User: The target is haloacid dehalogenase from the Parcubacteria group, possibly just one domain of it.
Target sequence: MVKIIIWDFMRTLYDPDHRKMMPFAKKAVKSAEIKGYTNILVSKNTKDKVGLDTVEILKASGMDKMFASILINDQKDEGIFQKIVDDYKPILSQSYVVSDRAATDIWLGKKFGLRTIWYRNGKFKDELAEEGYEPEVTVVSLKAVAEII
Starting binder, a minibinder of 83 residues: EEEEEEEEEEEEELLEKVKAIYARYGGIPAVYELKISDGLLFIRTKNFLQIFKPPSSSSSSDNDDFLSMVDKILKSIYNDDQQ

This is the structural model for those sequences.
Amino acid sequence: MVKIIIWDFMRTLYDPDHRKMMPFAKKAVKSAEIKGYTNILVSKNTKDKVGLDTVEILKASGMDKMFASILINDQKDEGIFQKIVDDYKPILSQSYVVSDRAATDIWLGKKFGLRTIWYRNGKFKDELAEEGYEPEVTVVSLKAVAEII
Amino acid sequence: EEEEEEEEEEEEELLEKVKAIYARYGGIPAVYELKISDGLLFIRTKNFLQIFKPPSSSSSSDNDDFLSMVDKILKSIYNDDQQ
């Protein structure tokens, strides 16, 4: 009987353009842990502009041990979300996806019956959701995530 | 200093238990990296890398639950490789 939060990494928790965590990223993840969520990070197998990967960035930011699991895959697809659901068997109606990508991670969250929080910020702030797959909640600051979950 | 050494010993014990699970399947060719680094367990296949935070060493019940999850994941990889 587990409630989870699936966090996207690039442009959700980490700003690769300025090479720093998004404002309130660490606090949001910690707030989820305090509220009894299992934090799971899903990241593409990519690097920031100076060649640091997700694990290196998390370690440098003191966040590498803030997740029960980190999944790194070349693509974020149905397979990775199915694996998370199979691994954790979460209470879907009490579990969340948080991402800046309305057309990918949020879409996948809706497809799997997870609750969805779109972090409308930066490069993808005007990305359109597919009809029927709109995010449940939209935030412009990660500070708001702790209040929603 | 003592806390850091104690953590490394606990990590080595945990890795030995994970390797025992791996060996129980006769080895799993699809897993080409199985290690603990900086307190995190890495399981790498050609398709993905999954990294786990082990539970606190102070709870044997949590360790058993963690190892059970690792067993299920390794079994899944093994079964997929057998097809």
All the structures and binding effects discussed here are calculated; none has been measured. Take the starting design as the first parent. What happens with the double variant Leu40Asn and Ile51Leu? One mutation is in the binder's strand 2, the other in its strand 3.

Advisor: Leu40Asn with Ile51Leu is predicted to bind more weakly, so the parent stays as it is. In the parent, the binder's Leu40 rests against the target's Asp64 and Lys65. Ile51 lies on the target's Ile70, pairs with it backbone to backbone, and also hydrogen-bonds through its own backbone to Ser69. For the variant, the model finds no placement it can trust, so there are no new contacts to read. Asn40 gives up a greasy side chain for a polar one, while Leu51 keeps the size and changes the shape. Either could matter, and this pair can't say which does.

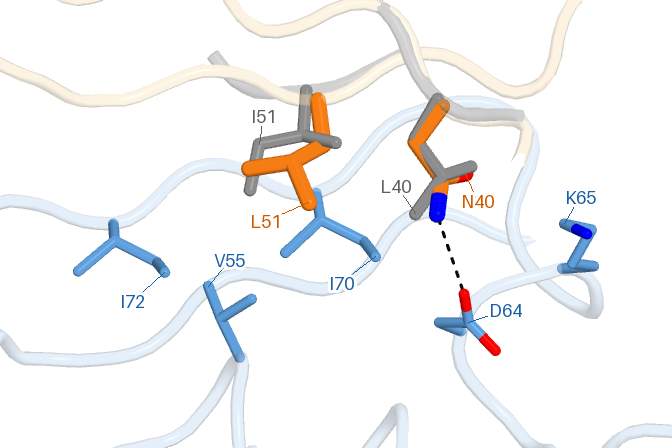
Leu40Asn and Ile51Leu near the target's Val55, Asp64, Lys65, Ile70 and Ile72, with old side chains gray, new ones orange and target residues blue. Here and below, any dashes link polar atoms that lie close in one sampled model; the discussion ignores those that don't recur across predictions.

User: Next, Phe48Gln alone, at the start of strand 3. It trades an aromatic ring for a polar amide.

Advisor: Phe48Gln leaves predicted affinity about where it was, and it is not carried forward. Phe48 sits against the target's Lys83 in the parent. Gln48 turns to Asn73 instead, touching it and hydrogen-bonding to it, which is natural for two amide side chains. Nearby, the binder's Asp38 gains a salt bridge with Lys65 but comes close to the like-charged Asp64, and Asn47 gains backbone pairing with Asp74. Against that, Gln50 loses hydrogen bonds to Ser69 and Asp87, and Ile51 loses its backbone bond to Ser69. The gains and losses may roughly cancel.

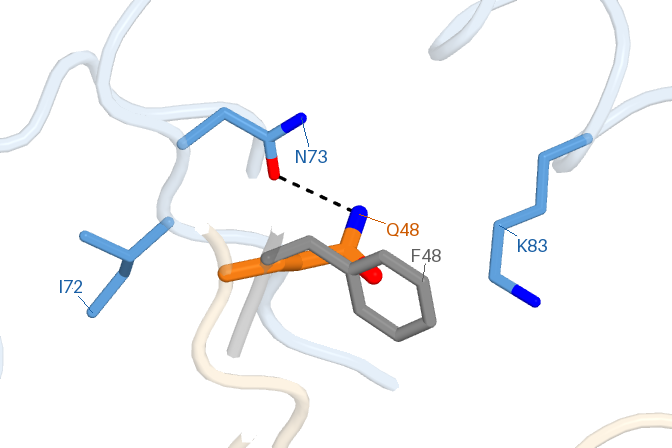
Phe48Gln beside the target's Ile72, Asn73 and Lys83.

User: Now the loop between strands 2 and 3... or rather the one just before strand 2. What does Gly39Ala do, adding a single methyl group?

Advisor: Gly39Ala is predicted to bind much more weakly, and the parent is kept. Gly39 makes no steady contact with the target, so no interaction is being swapped away directly. With Ala39 the model no longer settles on a trustworthy placement. Glycine is the most flexible residue, so the loop may depend on that freedom, but the contacts themselves don't explain so large a drop.

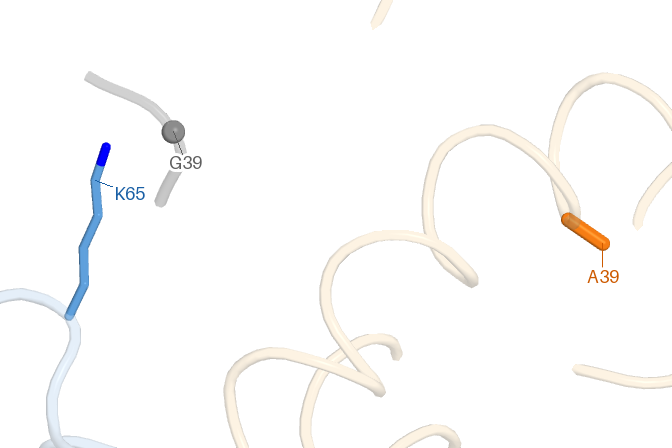
Gly39Ala near the target's Lys65, with the variant laid onto the earlier design's pose.

User: What about Asp38Trp together with Lys53Val? Both positions are in loops, and both lose a charge.

Advisor: Asp38Trp with Lys53Val makes the modelled interaction much weaker, so neither mutation is kept. The parent's Asp38 forms a salt bridge with the target's Lys59 and a backbone hydrogen bond to Lys65. Lys53 lies along Lys65 and pairs backbone to backbone with Ala68. The variant has no reliable predicted placement. Trp38 cannot replace the negative charge that Lys59 was meeting, which is a likely part of the trouble, but Lys53Val changes at the same time and the two effects can't be separated.

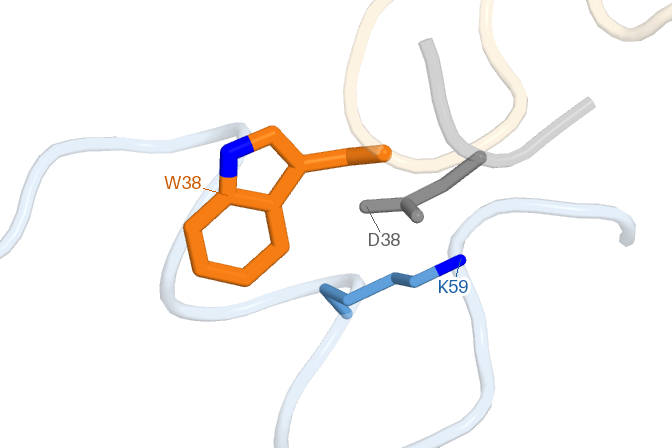
Asp38Trp beside the target's Lys59.

User: Leu49Met, in the middle of strand 3, exchanges one hydrophobic side chain for another. How does it fare?

Advisor: Predicted affinity is lower with Leu49Met, and the parent stands. Yet Met49 keeps what Leu49 had: contact with the target's Ile72 and backbone pairing with it. There are even additions, as Phe42 reaches Val55 and Phe48 reaches Leu71 and Asn73. The one listed loss is the hydrogen bond from Gln50 to Asp87. These contacts don't account for the weaker prediction.

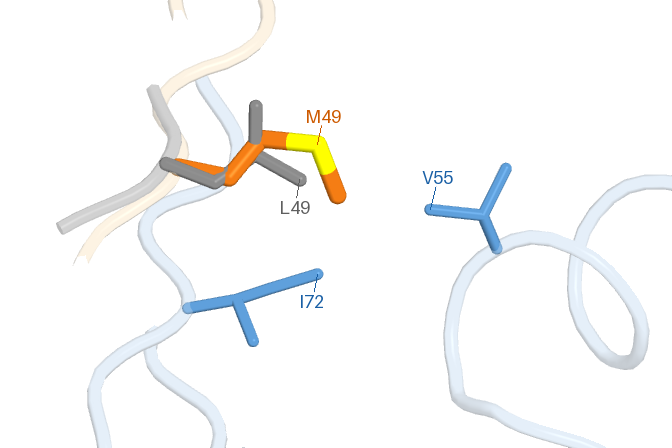
Leu49Met beside the target's Val55 and Ile72.

User: Back to Gly39, this time with a long, positively charged side chain: Gly39Lys.

Advisor: The Gly39Lys variant is predicted to bind more weakly, and it is dropped. Where Gly39 had no steady contact, Lys39 only grazes the target's Lys65. Two positive charges repel, so this is probably a poor neighbor. Asp38 does gain a salt bridge with Lys65, though it also nears the like-charged Asp64, and Phe48 picks up Asn73 while Gln50 loses its bond to Asp87. Both replacements tried for Gly39 are now predicted to be worse than glycine.

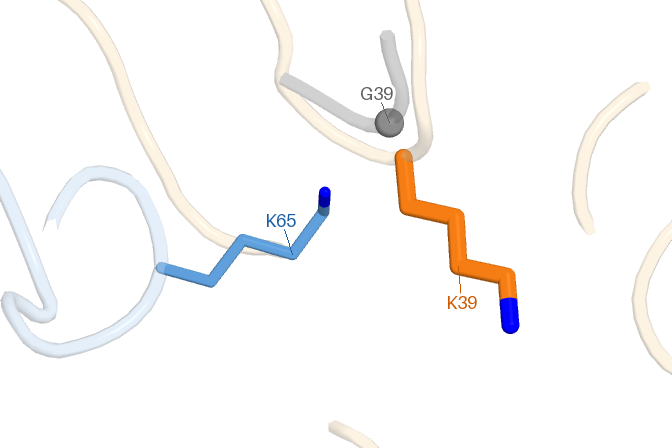
Gly39Lys beside the target's Lys65.

User: Asn47Gly comes next, in the loop leading into strand 3. It removes the side chain altogether.

Advisor: Asn47Gly is predicted to bind more tightly, and it becomes part of the new parent. Asn47 had only a light touch on the target's Asn73. Gly47 instead pairs backbone to backbone with Asp74. Its neighbor Phe48 gains contacts with Leu71, Asn73 and Ile80, so the ring now has much more hydrophobic company. Gln50 loses its hydrogen bond to Asp87, evidently a tolerable price. A plausible reading is that the small, flexible glycine lets this stretch settle more closely against the target.

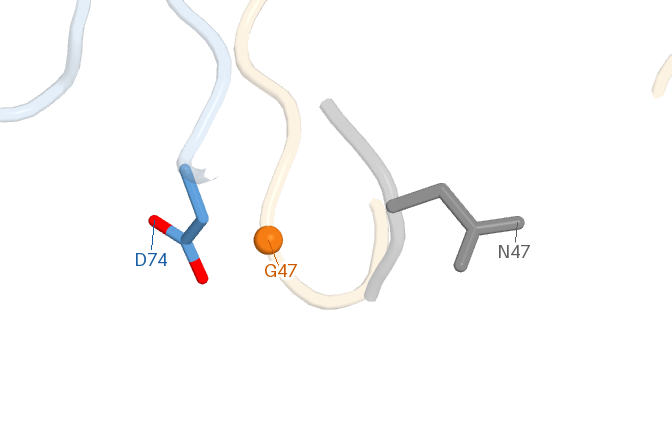
Asn47Gly beside the target's Asp74.

User: With Gly47 in the parent, what does Leu49Lys do? It puts a charge in the middle of strand 3.

Advisor: Leu49Lys makes the modelled interaction weaker, and the parent keeps Leu49. As with methionine, the listed contacts are unchanged: Lys49 still touches the target's Ile72 and still pairs with its backbone. The difference is in character. Ile72 is hydrophobic, and a charged side chain is likely a worse match for it than leucine.

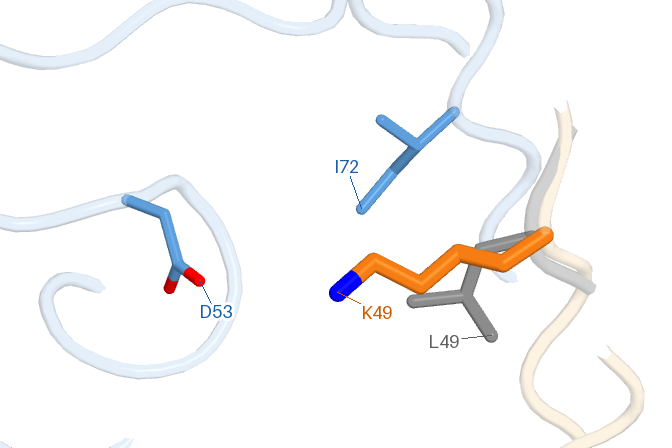
Leu49Lys near the target's Asp53 and Ile72.

User: And Ile51Phe, further along the same strand, with a larger, aromatic side chain?

Advisor: Ile51Phe is predicted to bind much more weakly, so Ile51 remains. In the parent, Ile51 lies against the target's Ile70 and pairs with its backbone. With Phe51, the model has no dependable placement for the binder. The ring is bulkier than isoleucine, and there may not be room for it here.

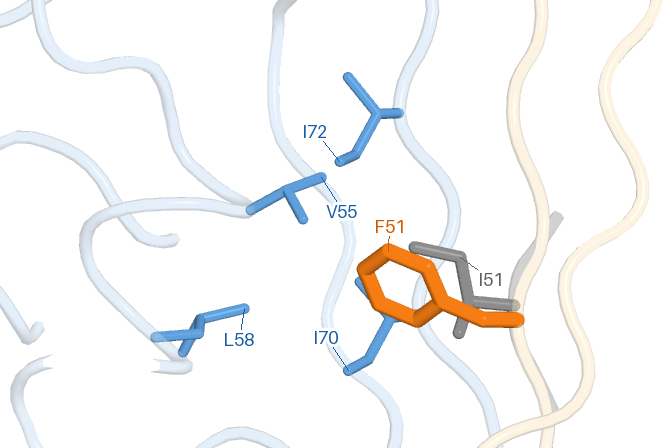
Ile51Phe near the target's Val55, Leu58, Ile70 and Ile72.

User: Ser76Asn is in helix 2, one polar residue for a larger one. What is its effect?

Advisor: With Ser76Asn, predicted affinity is higher, and the mutation joins the parent. Neither Ser76 nor Asn76 has a steady contact with the target, and no other contact is listed as changing. The interface therefore offers no explanation. An effect within the binder itself is possible, but nothing here shows one.

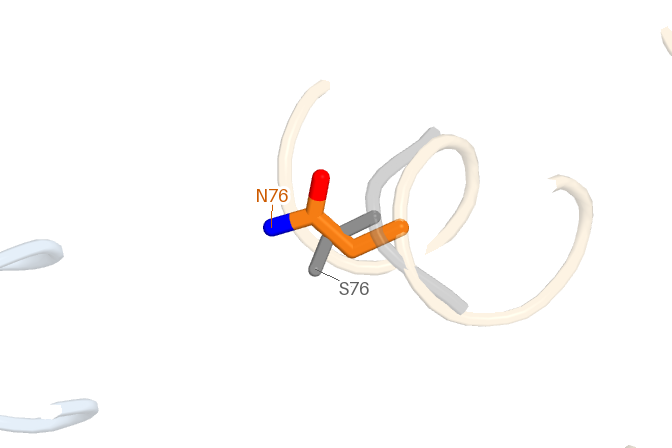
Ser76Asn, where no target residue is close enough to be drawn.

User: Now a pair: Leu49Phe and Lys53Arg. One enlarges a hydrophobic side chain, and the other keeps a positive charge.

Advisor: Leu49Phe with Lys53Arg is predicted to bind much more weakly, and both are discarded. On local contacts alone it looks attractive. Phe49 keeps the contact and backbone pairing with the target's Ile72. Arg53 keeps the side-chain hydrogen bond to the backbone of Lys65 and the backbone pairing with Ala68, while adding a salt bridge with the target's Glu33 and contacts with Phe67 and Ala68. The losses lie elsewhere: Leu40 leaves Asp64, Gly47 loses its pairing with Asp74, and Phe48 leaves Ile72. The larger ring at 49 may disturb its surroundings, but the pair can't show which mutation is responsible. A new salt bridge, at any rate, does not guarantee a better prediction.

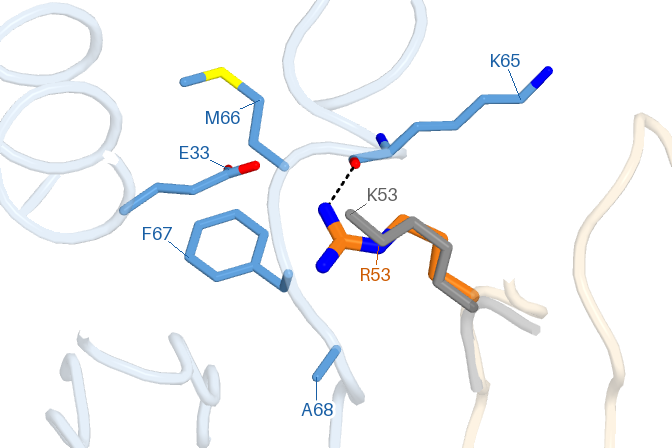
Lys53Arg among the target's Glu33, Lys65, Met66, Phe67 and Ala68.

User: Ile73Val, in helix 2, is a modest trim. Does it matter?

Advisor: Hardly: Ile73Val is predicted to bind about as well as the parent, and it isn't adopted. Both Ile73 and Val73 touch the target's Lys83 and Asp87 only lightly, so a slightly smaller side chain has little to lose. Around it, Gln50 and the backbone of Ile51 gain hydrogen bonds to Ser69, and Met69 gains contact with Asp87, while Phe48 leaves Ile72 and Gln50 no longer rests on Lys83.

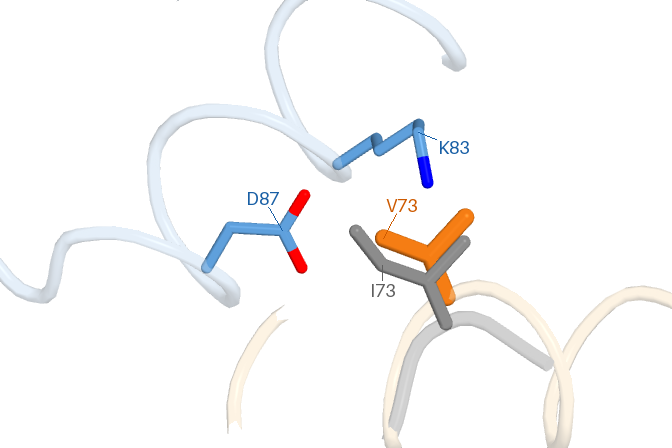
Ile73Val beside the target's Lys83 and Asp87.

User: One turn of the helix earlier is Met69. What does Met69Phe do, replacing a flexible chain with a flat ring?

Advisor: Met69Phe is predicted to bind more tightly, and the parent takes it on. Met69 already rested on the target's Tyr88. Phe69 keeps that contact and adds Asp87. An aromatic ring next to tyrosine is a favorable pairing in general, which probably helps here.

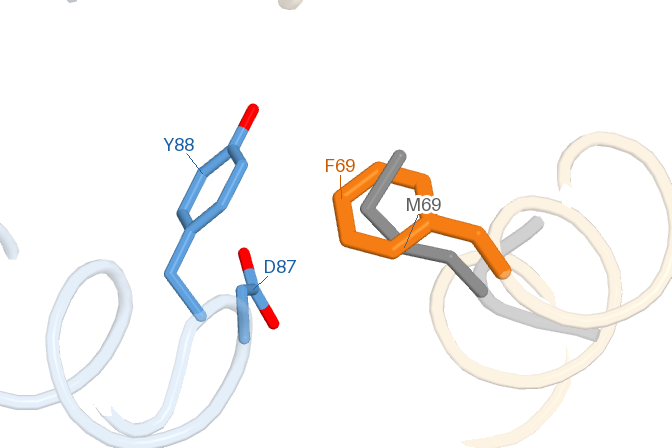
Met69Phe beside the target's Asp87 and Tyr88.

User: Returning to strand 3, how about Ile51Tyr, which is large and aromatic but carries a hydroxyl?

Advisor: The Ile51Tyr variant has much lower predicted affinity, and Ile51 stays. This time the model does place the binder, and Tyr51 touches more of the target than Ile51 did: Val55, Ile70 and Ile72, with the backbone pairing to Ile70 intact. Gln50 also gains hydrogen bonds to Ser69 and Asp87. But Leu40 leaves Asp64, Gly47 loses its pairing with Asp74, and Phe48 leaves Leu71. As with phenylalanine, the side chain is probably too big for the site, and its extra contacts seem to come at its neighbors' expense.

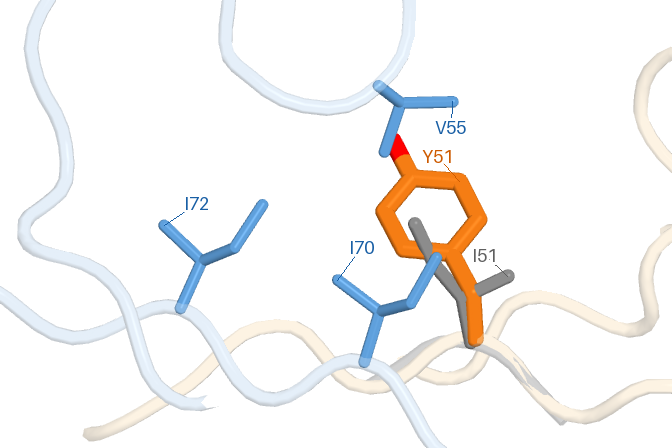
Ile51Tyr beside the target's Val55, Ile70 and Ile72.

User: Phe48Asn revisits the first position of strand 3 with a short amide. What is predicted?

Advisor: Phe48Asn makes the modelled interaction much weaker, so the ring is retained. In this parent, Phe48 touches the target's Leu71, Ile72, Asn73, Ile80 and Lys83. Asn48 keeps only Asn73, with a hydrogen bond to it, and Gln50 loses contact with Leu71 too. One polar bond likely can't repay that much lost hydrophobic contact. The earlier Phe48Gln was nearly neutral, but there the parent's Phe48 met only Lys83, so less was at stake.

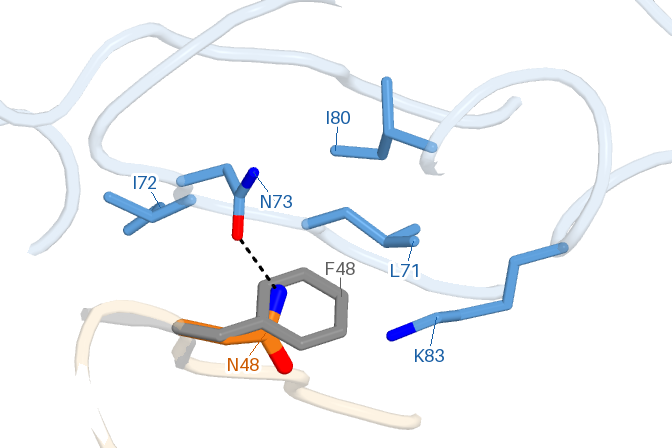
Phe48Asn among the target's Leu71, Ile72, Asn73, Ile80 and Lys83.

User: In helix 2 again, Lys72Tyr swaps a positive charge for an aromatic ring with a hydroxyl.

Advisor: Lys72Tyr brings no real change in predicted affinity, and Lys72 is kept. The lysine side chain hydrogen-bonds to the backbone of the target's Asp87 but sits near Lys89, which carries the same charge. Tyr72 removes that repulsion, bonds to the backbone of Asp86 instead, and rests on Asp87. One reasonable arrangement seems to replace another.

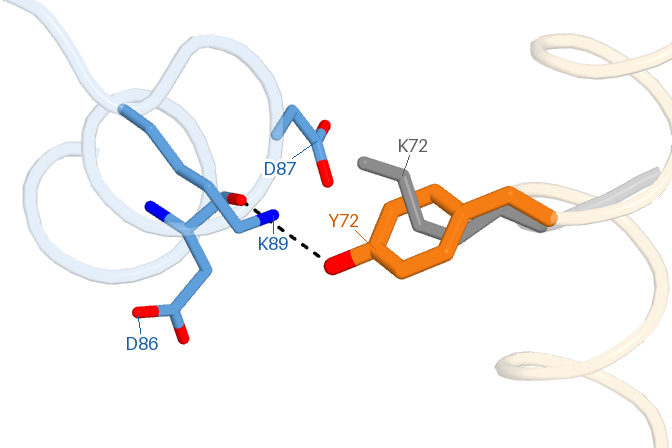
Lys72Tyr beside the target's Asp86, Asp87 and Lys89.

User: Gln50Asn keeps the same amide group on a shorter side chain. Does strand 3 accept it?

Advisor: No: Gln50Asn is predicted to bind much more weakly, and the parent holds on to Gln50. Gln50 touches the target's Leu71 and Lys83 and hydrogen-bonds to Lys83. Asn50 still touches Leu71, but both links to Lys83 disappear. Since the chemical group is the same, the shorter reach is the likely cause.

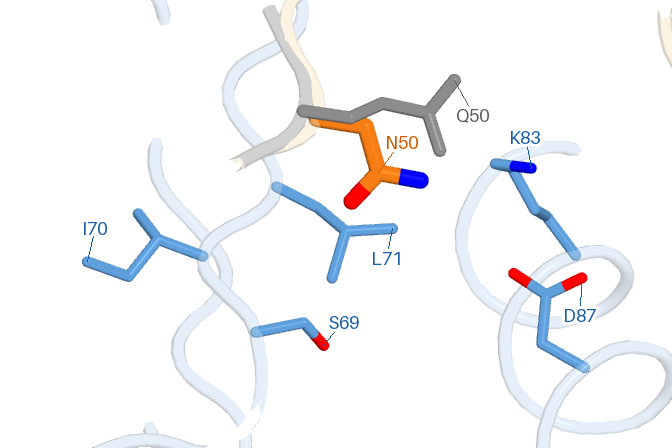
Gln50Asn near the target's Ser69, Ile70, Leu71, Lys83 and Asp87.

User: Gly47 came in earlier. What if it becomes alanine, Gly47Ala?

Advisor: Gly47Ala is predicted to bind more weakly, and glycine stays. Gly47 pairs backbone to backbone with the target's Asp74. Ala47 loses that and merely brushes Ile72 and Asn73. Phe48 also gives up Leu71, Ile72 and Asn73, although Gln50 gains hydrogen bonds to Ser69 and Asp87. Even a methyl group seems to be too much here, in keeping with the gain predicted when Asn47 became glycine.

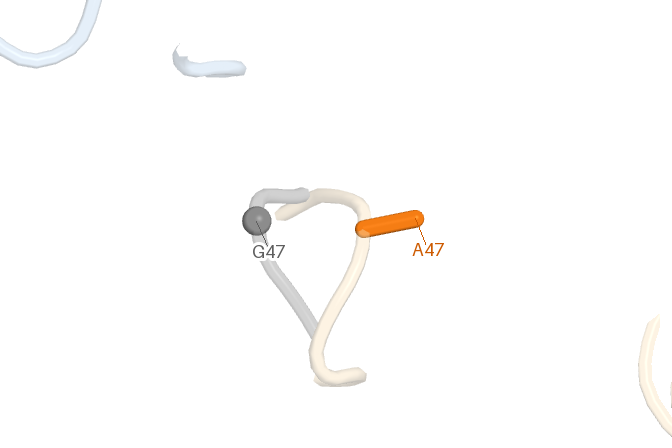
Gly47Ala, with the old binder laid onto the new pose and no target residue close enough to be drawn.

User: Consider Phe42Tyr and Phe52Leu together, in strands 2 and 3. One ring gains a hydroxyl, and the other gives way to a smaller aliphatic chain.

Advisor: Together, Phe42Tyr and Phe52Leu are predicted to bind more tightly, and both enter the parent. Phe42 rested on the target's Val55; Tyr42 touches Val55 and Lys59 only lightly. Leu52 stays on Ser69, just as Phe52 did. Elsewhere, Gln50 gains a hydrogen bond to Ser69 and Ile51 gains contact with Val55, while Phe48 leaves Ile72. Those gains may contribute, but the credit can't be divided between the two mutations.

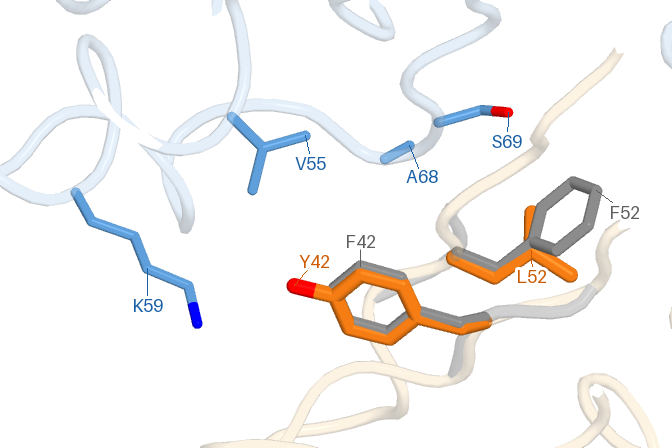
Phe42Tyr and Phe52Leu near the target's Val55, Lys59, Ala68 and Ser69.

User: Which design is the best overall, then?

Advisor: It is this last parent, carrying Phe42Tyr, Asn47Gly, Phe52Leu, Met69Phe and Ser76Asn. It is predicted to bind much more tightly than the starting design, and the model is confident of its interface. Whether it binds in reality is unknown.
Final sequence: EEEEEEEEEEEEELLEKVKAIYARYGGIPAVYELKISDGLLYIRTKGFLQILKPPSSSSSSDNDDFLSFVDKILKNIYNDDQQ

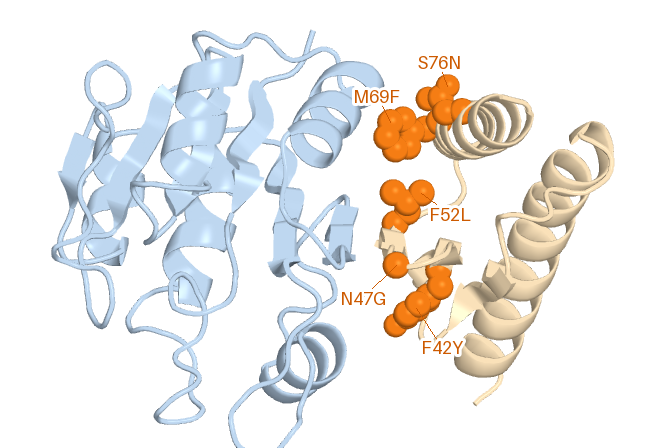
The whole final complex, with the target pale blue, the binder pale orange and the side chains that differ from the start shown as orange spheres.

User: What does this target seem to want from a binder?

Advisor: The predictions favor a binder strand, residues 48 to 52, laid along the target's strand from Ser69 to Asn73, with the helix 2 residues Phe69 and Lys72 meeting Asp87 and Tyr88.

Along that strand, they favor a large hydrophobic ring at 48, where it can reach Leu71, Ile80 and Lys83; a short amide there is costly once those contacts exist. Position 49 favors leucine against Ile72: methionine and lysine both look worse, and phenylalanine does too, though it was tried only alongside Lys53Arg. Position 50 favors glutamine, long enough to reach Lys83. Position 51 favors isoleucine. Phenylalanine and tyrosine are predicted to be much worse, while leucine was tried only with Leu40Asn and remains unresolved.

The loops call for restraint. Glycine is favored at 39 and 47, and every side chain tried in place of either glycine is predicted to weaken binding. Keeping Asp38 and Lys53 near the target's lysines and Ala68 looks prudent, but they were only changed in pairs, so their separate worth is uncertain.

On helix 2, an aromatic ring at 69 suits Tyr88, while 72 and 73 appear tolerant. Asn76 helps for reasons the contacts don't reveal, and Tyr42 and Leu52 are supported only as a pair.

The main things to avoid are bulk at 51, a shortened side chain at 50, and judging a mutation by its own new contacts alone. Tyr51 gained contacts, as did Arg53 in its pair, yet both variants are predicted to be much weaker, with neighboring contacts lost.